# Design review: a minibinder for a Halieaceae chalcone isomerase domain

A tryptophan on a strand was the most distinctive residue of this site, lying beside a short hydrophobic loop with lysines and arginines nearby. It belonged to the target, a chalcone isomerase domain-containing protein from a Halieaceae bacterium.

Target sequence: MKVIARSYLAAAFMLTALGLGAALPAQSAERTTLSVAEPSVTQPDALALQAWPTVGQARLKILFWNVYDSVLSTPSGTWDDAGPYQLALTYLRDIPAQQLVDETEKAWRDQGRSHPDENQWLQSLLSLWPDVTEGDTLVLVVDAAGNNAFWLNNSALGSIDHLDFAAFFGGIWLDEDSPRPALRAKLVGQ

Starting binder, a helical design of 87 residues: DEDEEDEAEEAIAMEIIIQYLMRVYGLSRDAARTLLSHMSDQSLMQLYERAFEFLPPNIAAALEAINNSDDDDEEDMEELMRLLEAQ

Predicted structure:
Amino acid sequence: MKVIARSYLAAAFMLTALGLGAALPAQSAERTTLSVAEPSVTQPDALALQAWPTVGQARLKILFWNVYDSVLSTPSGTWDDAGPYQLALTYLRDIPAQQLVDETEKAWRDQGRSHPDENQWLQSLLSLWPDVTEGDTLVLVVDAAGNNAFWLNNSALGSIDHLDFAAFFGGIWLDEDSPRPALRAKLVGQ
Amino acid sequence: DEDEEDEAEEAIAMEIIIQYLMRVYGLSRDAARTLLSHMSDQSLMQLYERAFEFLPPNIAAALEAINNSDDDDEEDMEELMRLLEAQ
């Protein structure tokens, strides 16, 4: 249908570009003072990793390539088409961040979805996600309001600041039009 | 057993990639095989996903059914290889 989903070819052209990365580790300790009572920006506790019951689990396999084990958990241990939830992906092979982003875009194309902010979200994800290695667990946490946070191996990565994002992204696994319906069925406890 | 299923799936994946390279890039079968023998597993997986998009619909549907099944039937794999070889 749409050839716009040739993102694999575009990603394949992403040569590792510049090896410039002399990151400066030191920050001078500015005596800024006092002042800053950071407003109590409440870290939403609902976006921290939660010890919720499992709804279901499934492995993504592409022919002989095992890609990840996925686990869906919710406060009740059941899925009723709404948050809050956690989706944990434990990777079984190394995957570069660019490939994770390309697969996200492909999944939205396969679902026939578009959003005016999707290109911004893909760029943000590329900045937020590291390359994953075998054994890494990447977790999406979604609260009842639709806010999101990503975690890697118990370390916070950040979030996408848009209330539509979690429905678009989590819907890749959890909506009825998921590109992987057998995977979805296992995840949602069917 | 699982090693035999993996060998069959690998053979299907390699044939799909070989046919893609022959059709899209004009390589001979031997040149395509040589290229694949030097590629990493990650590169092969990425190339397979591109090659999948060029499959005839009947073969793509058969492959999706295998990917979505919990049980890979050896007969289904053999039939899929037969369809590929009839290309």

All structures and binding effects described here were computed, and none was measured. Each trial made one replacement in the binder and was compared with the running best. At first that was the starting design, which could not be placed reliably on the target.

## Binder helix 3: positions 49 and 45

Trial 1 made the replacement Glu49→Asp. For this variant, binding to the target was predicted to deteriorate. Aspartate kept the negative charge on a shorter side chain. Neither design had a dependable position on the target, so contacts could not explain the loss, and Glu49 stayed.

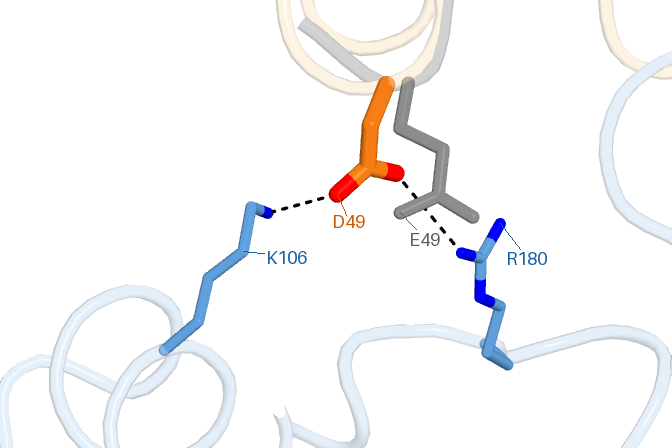
Glu49→Asp near target Lys106 and Arg180, with the old binder laid onto the new pose (old side chain gray, new side chain orange, target residues blue). Only one of the repeated predictions is pictured each time, with dashes for its possible hydrogen bonds; the text goes by what most predictions agree on, which may be fewer bonds.

In trial 2, Met45→Asp was predicted to leave the binder less able to bind the target. A flexible, nonpolar side chain became a short, charged one that generally suits helices poorly. Either property might have mattered, but the arrangement of the complex remained uncertain. The replacement was dropped.

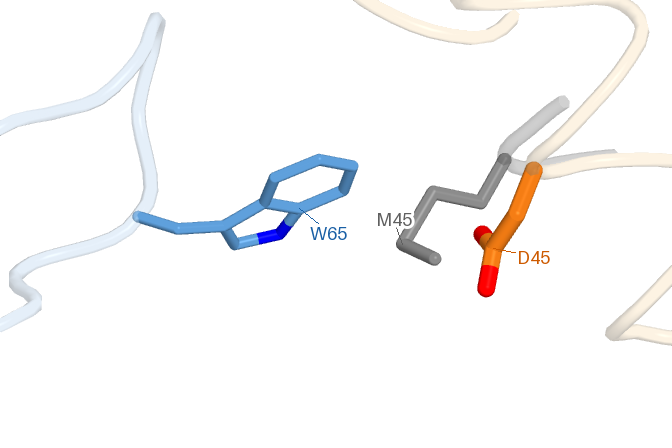
Met45→Asp beside target Trp65, with the old binder laid onto the new pose.

Trial 3 tested Met45→Lys. Seemingly, this variant's computed affinity was lower than that of the running best. Again there were no trustworthy contacts to read. Since both charges had fared worse than methionine, position 45 plausibly preferred a nonpolar side chain. The starting design remained the running best.

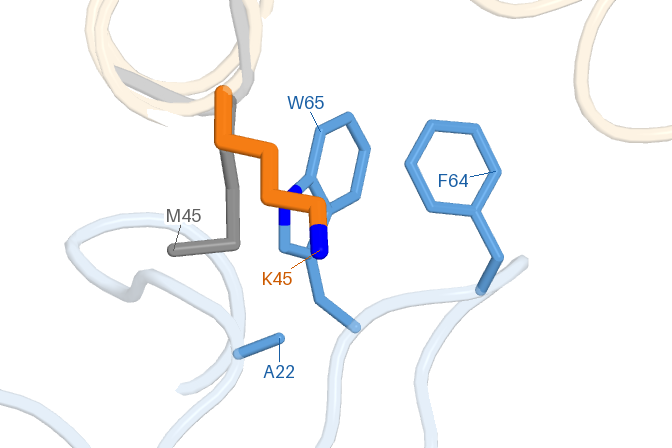
Met45→Lys with target Ala22, Phe64 and Trp65, the old binder superimposed on the new pose.

## Binder helix 2

Trial 4 tried Thr34→Glu against the target: a probable improvement in modelled binding. The binder could now be placed on the target, although Glu34 made no consistent contact with it. Glutamate favors helices more than threonine does and may have steadied helix 2, but the contacts did not explain the gain. Glu34 was carried forward.

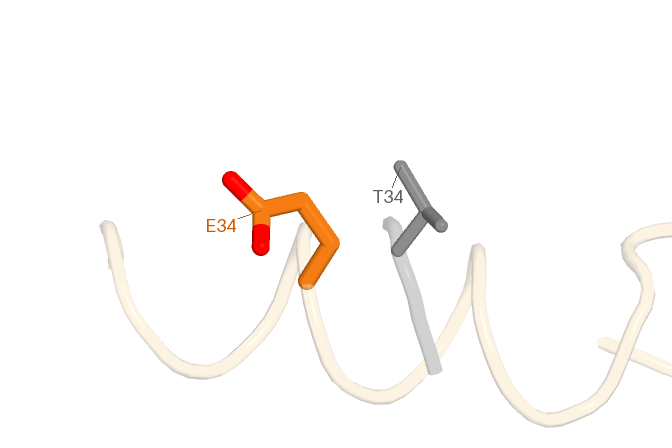
Thr34→Glu, with no target residue close enough to be drawn.

## Binder helix 3 near target Gln99

Trial 5 introduced Glu49→Leu. For this variant, predicted binding to the target improved greatly. Binder Glu49 had hydrogen-bonded to target Gln99 but sat close to the like charge of target Glu103. Leu49 instead rested against target Phe13 and Ile62, and the binder moved.

In the new arrangement, binder Asp6 lay against target Phe64, binder Glu9 hydrogen-bonded to that residue's backbone, and binder Gln42 hydrogen-bonded to target Arg93. Binder Glu9 lost a salt bridge to target Lys61, and binder Met14 left target Phe64. Relief of charge repulsion was a likely reason for the gain, though this trial could not separate it from the new packing. Leu49 joined Glu34 in the running best.

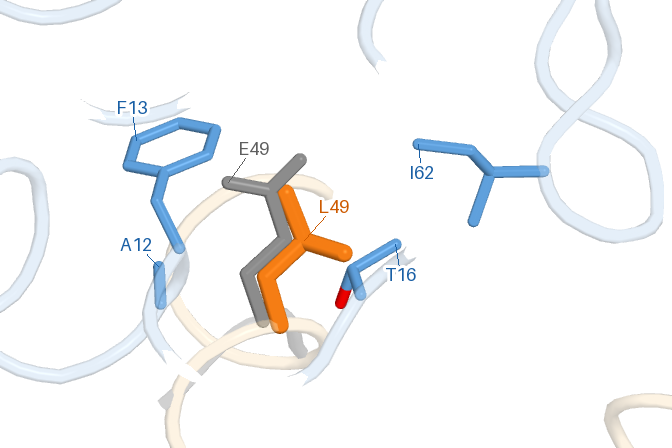
Glu49→Leu with target Ala12, Phe13, Thr16 and Ile62, the old binder laid onto the new pose.

## Binder acids beside target Phe64 and Trp65

In trial 6, Glu9→Asp in helix 1 was expected to leave the binder less able to bind the target. Both side chains touched target Leu63 and Phe64, but aspartate lost the hydrogen bond to the Phe64 backbone, and the pose changed. Being one methylene shorter, it probably could not reach its partner. Glu9 was retained.

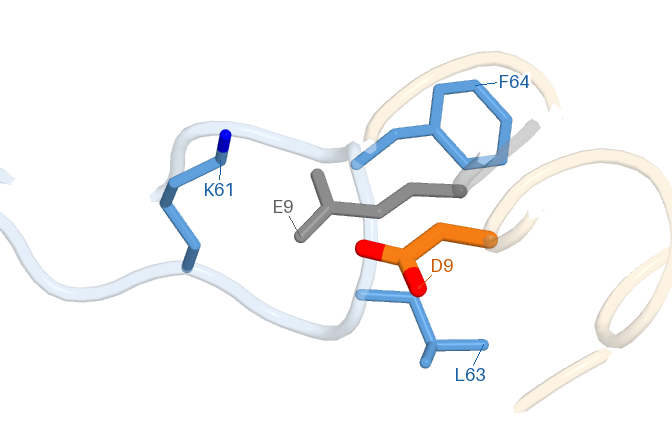
Glu9→Asp beside target Lys61, Leu63 and Phe64.

Trial 7 made the replacement Asp41→Glu in helix 3. Compared with the running best, the variant's modelled affinity appeared lower. Binder Asp41 had formed a hydrogen bond to target Trp65 and a salt bridge with target Arg93, whereas Glu41 merely leaned on Trp65. The binder shifted, and its Met14 also lost contact with that tryptophan. With charge unchanged, the extra length presumably spoiled the polar geometry. Asp41 stayed.

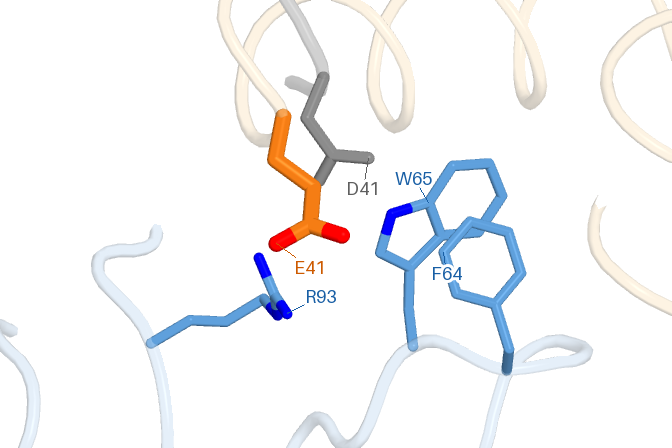
Asp41→Glu beside target Phe64, Trp65 and Arg93.

## The target patch of Ile62, Trp65 and Val67

Trial 8 tried Met45→Phe against the target: a probable improvement in predicted binding. Binder Met45 had lain against target Trp65 and Arg93. With an adjustment of the pose, Phe45 kept both and also reached target Ile62 and Val67. A broad, nonpolar ring seemed to cover these strand residues better, consistent with the poor showing of aspartate and lysine here. Phe45 was carried forward with Glu34 and Leu49.

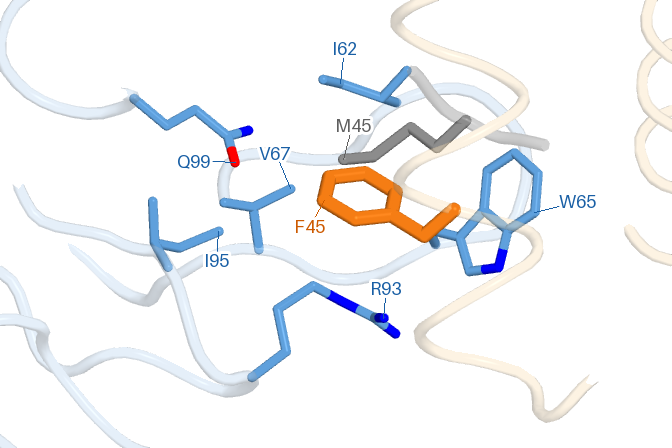
Met45→Phe among target Ile62, Trp65, Val67, Arg93, Ile95 and Gln99.

## Polar contacts with the target loops

Trial 9 introduced Asn67→Glu in helix 4. For this variant, predicted binding persisted essentially unchanged. Glu67 preserved the hydrogen bond to the backbone of target Leu63 and, as the binder moved, added packing against that residue and a salt bridge with target Arg180. The cost of taking water from the charged groups may have offset the new attraction. Asn67 remained.

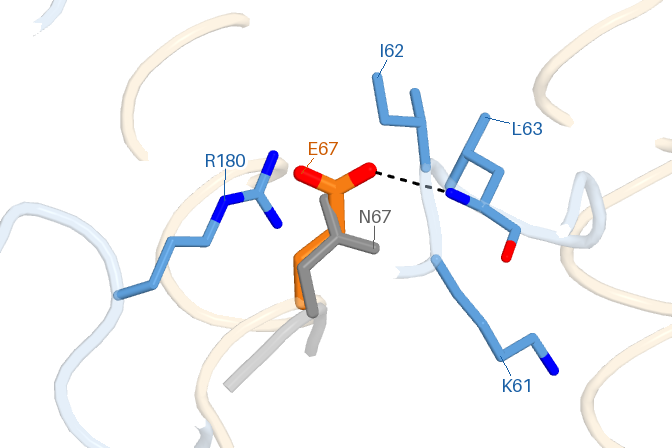
Asn67→Glu with target Lys61, Ile62, Leu63 and Arg180.

In trial 10, Gln42→Asn in helix 3 was predicted to leave the binder about as able to bind the target. The shorter amide still hydrogen-bonded to target Arg93 and the backbone of target Asp94, which suggested that either length served. Elsewhere, binder Leu49 met target Gln99, while target Lys106 gained packing from binder Phe52 and a salt bridge from binder Glu64. These additions brought no evident advantage, and Gln42 stayed.

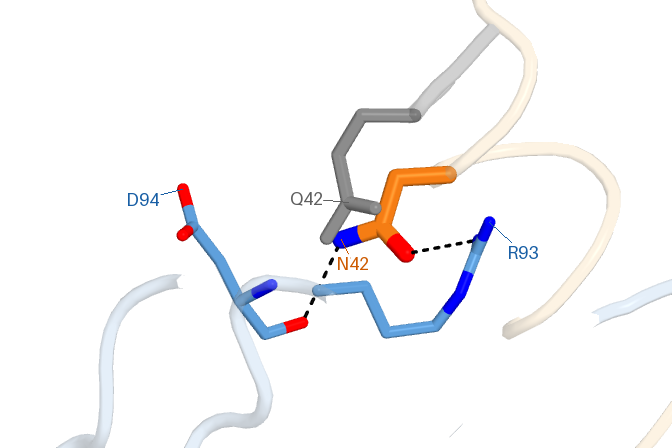
Gln42→Asn beside target Arg93 and Asp94.

## Binder helices 1 and 3 around the target's hydrophobic loop

Trial 11 tested Ala13→Val in helix 1. Seemingly, its computed affinity fell below that of the running best. Binder Ala13 had sat against target Trp65, and valine touched target Phe64 as well. The binder shifted, bringing its Asn67 against target Leu63. However, binder Asp6 lost its salt bridge to target Lys61 and its contact with Phe64, and binder Met14 came away from Trp65. The branched side chain probably pushed helix 1 out of place. Ala13 was kept.

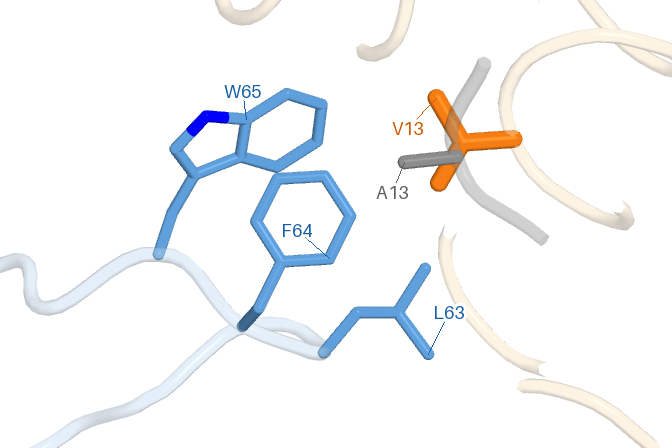
Ala13→Val beside target Leu63, Phe64 and Trp65.

Trial 12 tried Leu49→Thr against the target: a probable wash in predicted binding. In the running best, Leu49 only grazed target Ile62 and Gln99, and threonine just brushed Gln99. This suggested that the gain in trial 5 owed more to removing the acid than to leucine's packing, a reading compatible with the aspartate result. Leu49 remained.

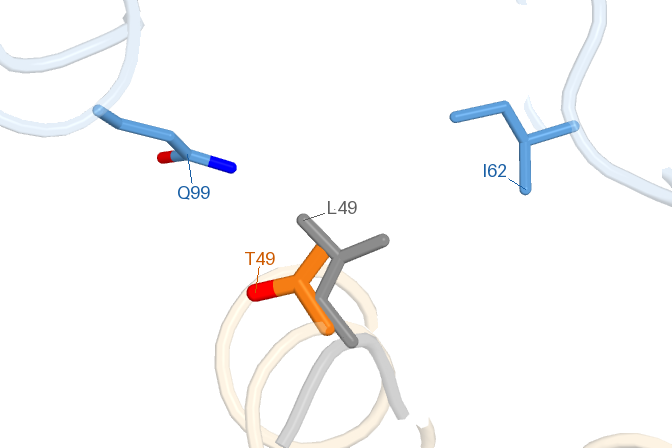
Leu49→Thr near target Ile62 and Gln99.

Trial 13 made the replacement Phe45→His. For this variant, modelled binding to the target deteriorated sharply. Phenylalanine had covered target Ile62, Trp65, Val67 and Arg93, but with histidine the binder could no longer be placed reliably. Histidine's ring is smaller and much more polar, so the patch apparently needed nonpolar bulk as well as a flat shape. Phe45 stayed.

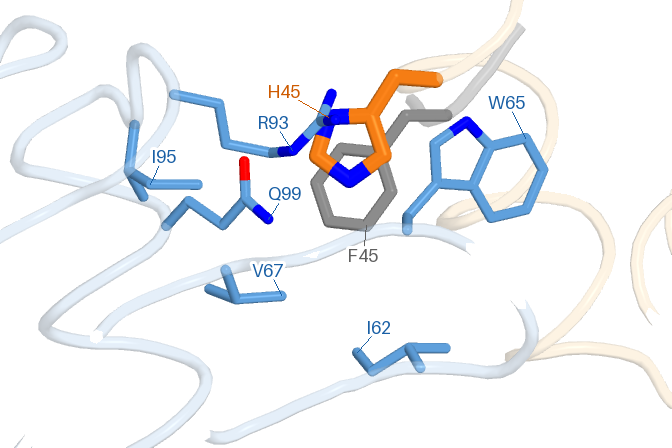
Phe45→His with target Ile62, Trp65, Val67, Arg93, Ile95 and Gln99, the variant laid onto the earlier design's pose.

In trial 14, Ala13→Ile was predicted to leave the binder far less able to bind the target. Isoleucine reached beyond target Trp65 to target Leu63 and Phe64. In the altered pose, binder Glu9 met target Phe64, binder Asn67 met target Ile62, and binder Asn68 hydrogen-bonded to the backbone of target Pro179. Yet binder Asp6 and Met14 lost the same contacts as with valine. The penalty grew with side-chain size, which pointed to crowding, although both replacements also suit helices less well than alanine. Ala13 was retained.

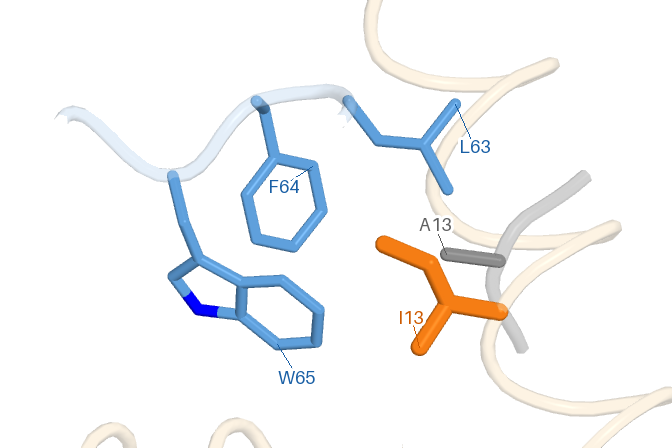
Ala13→Ile beside target Leu63, Phe64 and Trp65.

Trial 15 tested Ile12→Asn in helix 1. The variant's predicted affinity seemed lower than that of the running best. Binder Ile12 had made only glancing contact with target Leu63, and Asn12 had no lasting partner. The binder moved, and its Phe52 met target Phe13. These contacts explained little, though asparagine may have weakened the helix or the binder's own packing. The replacement was dropped.

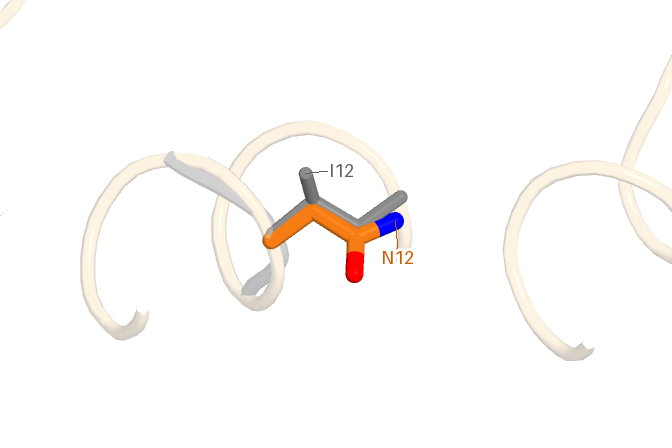
Ile12→Asn, with the old binder laid onto the new pose and no target residue near enough to be drawn.

## The whole interface

The overall best design came from trial 8 and carried Thr34→Glu, Met45→Phe and Glu49→Leu. It was predicted to bind far better than the starting design, with a confidently modelled interface.

Final sequence: DEDEEDEAEEAIAMEIIIQYLMRVYGLSRDAARELLSHMSDQSLFQLYLRAFEFLPPNIAAALEAINNSDDDDEEDMEELMRLLEAQ

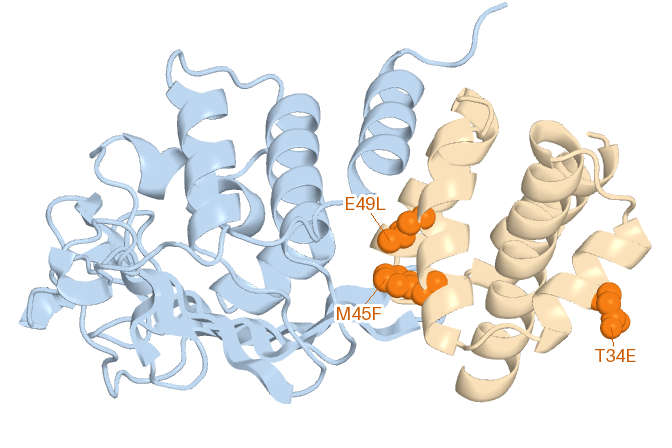
The final complex, with the target pale blue, the binder pale orange and the side chains that differ from the start as orange spheres.

The predictions favored a binder that surrounded target Trp65 and its hydrophobic neighbors. Binder position 45 did best with a large nonpolar ring, and position 13 with a small alanine against the tryptophan. Binder Met14, Tyr48 and Leu63 also covered this region but were never varied.

Around that center, the predictions favored acids of the appropriate length: glutamate at binder position 9 to reach the target Phe64 backbone, and aspartate at 41 to engage target Trp65 and Arg93. Either amide served at binder position 42, and asparagine or glutamate at 67. Position 49 did best uncharged, as leucine or threonine. Binder Glu34 and Ile12 were preferred despite little or no direct contact.

The predictions argued against charge or histidine at binder position 45, branched bulk at 13, asparagine at 12, and an acid at 49 near target Glu103. They also gave no reason to pursue added contacts for their own sake, particularly when established ones were lost in exchange.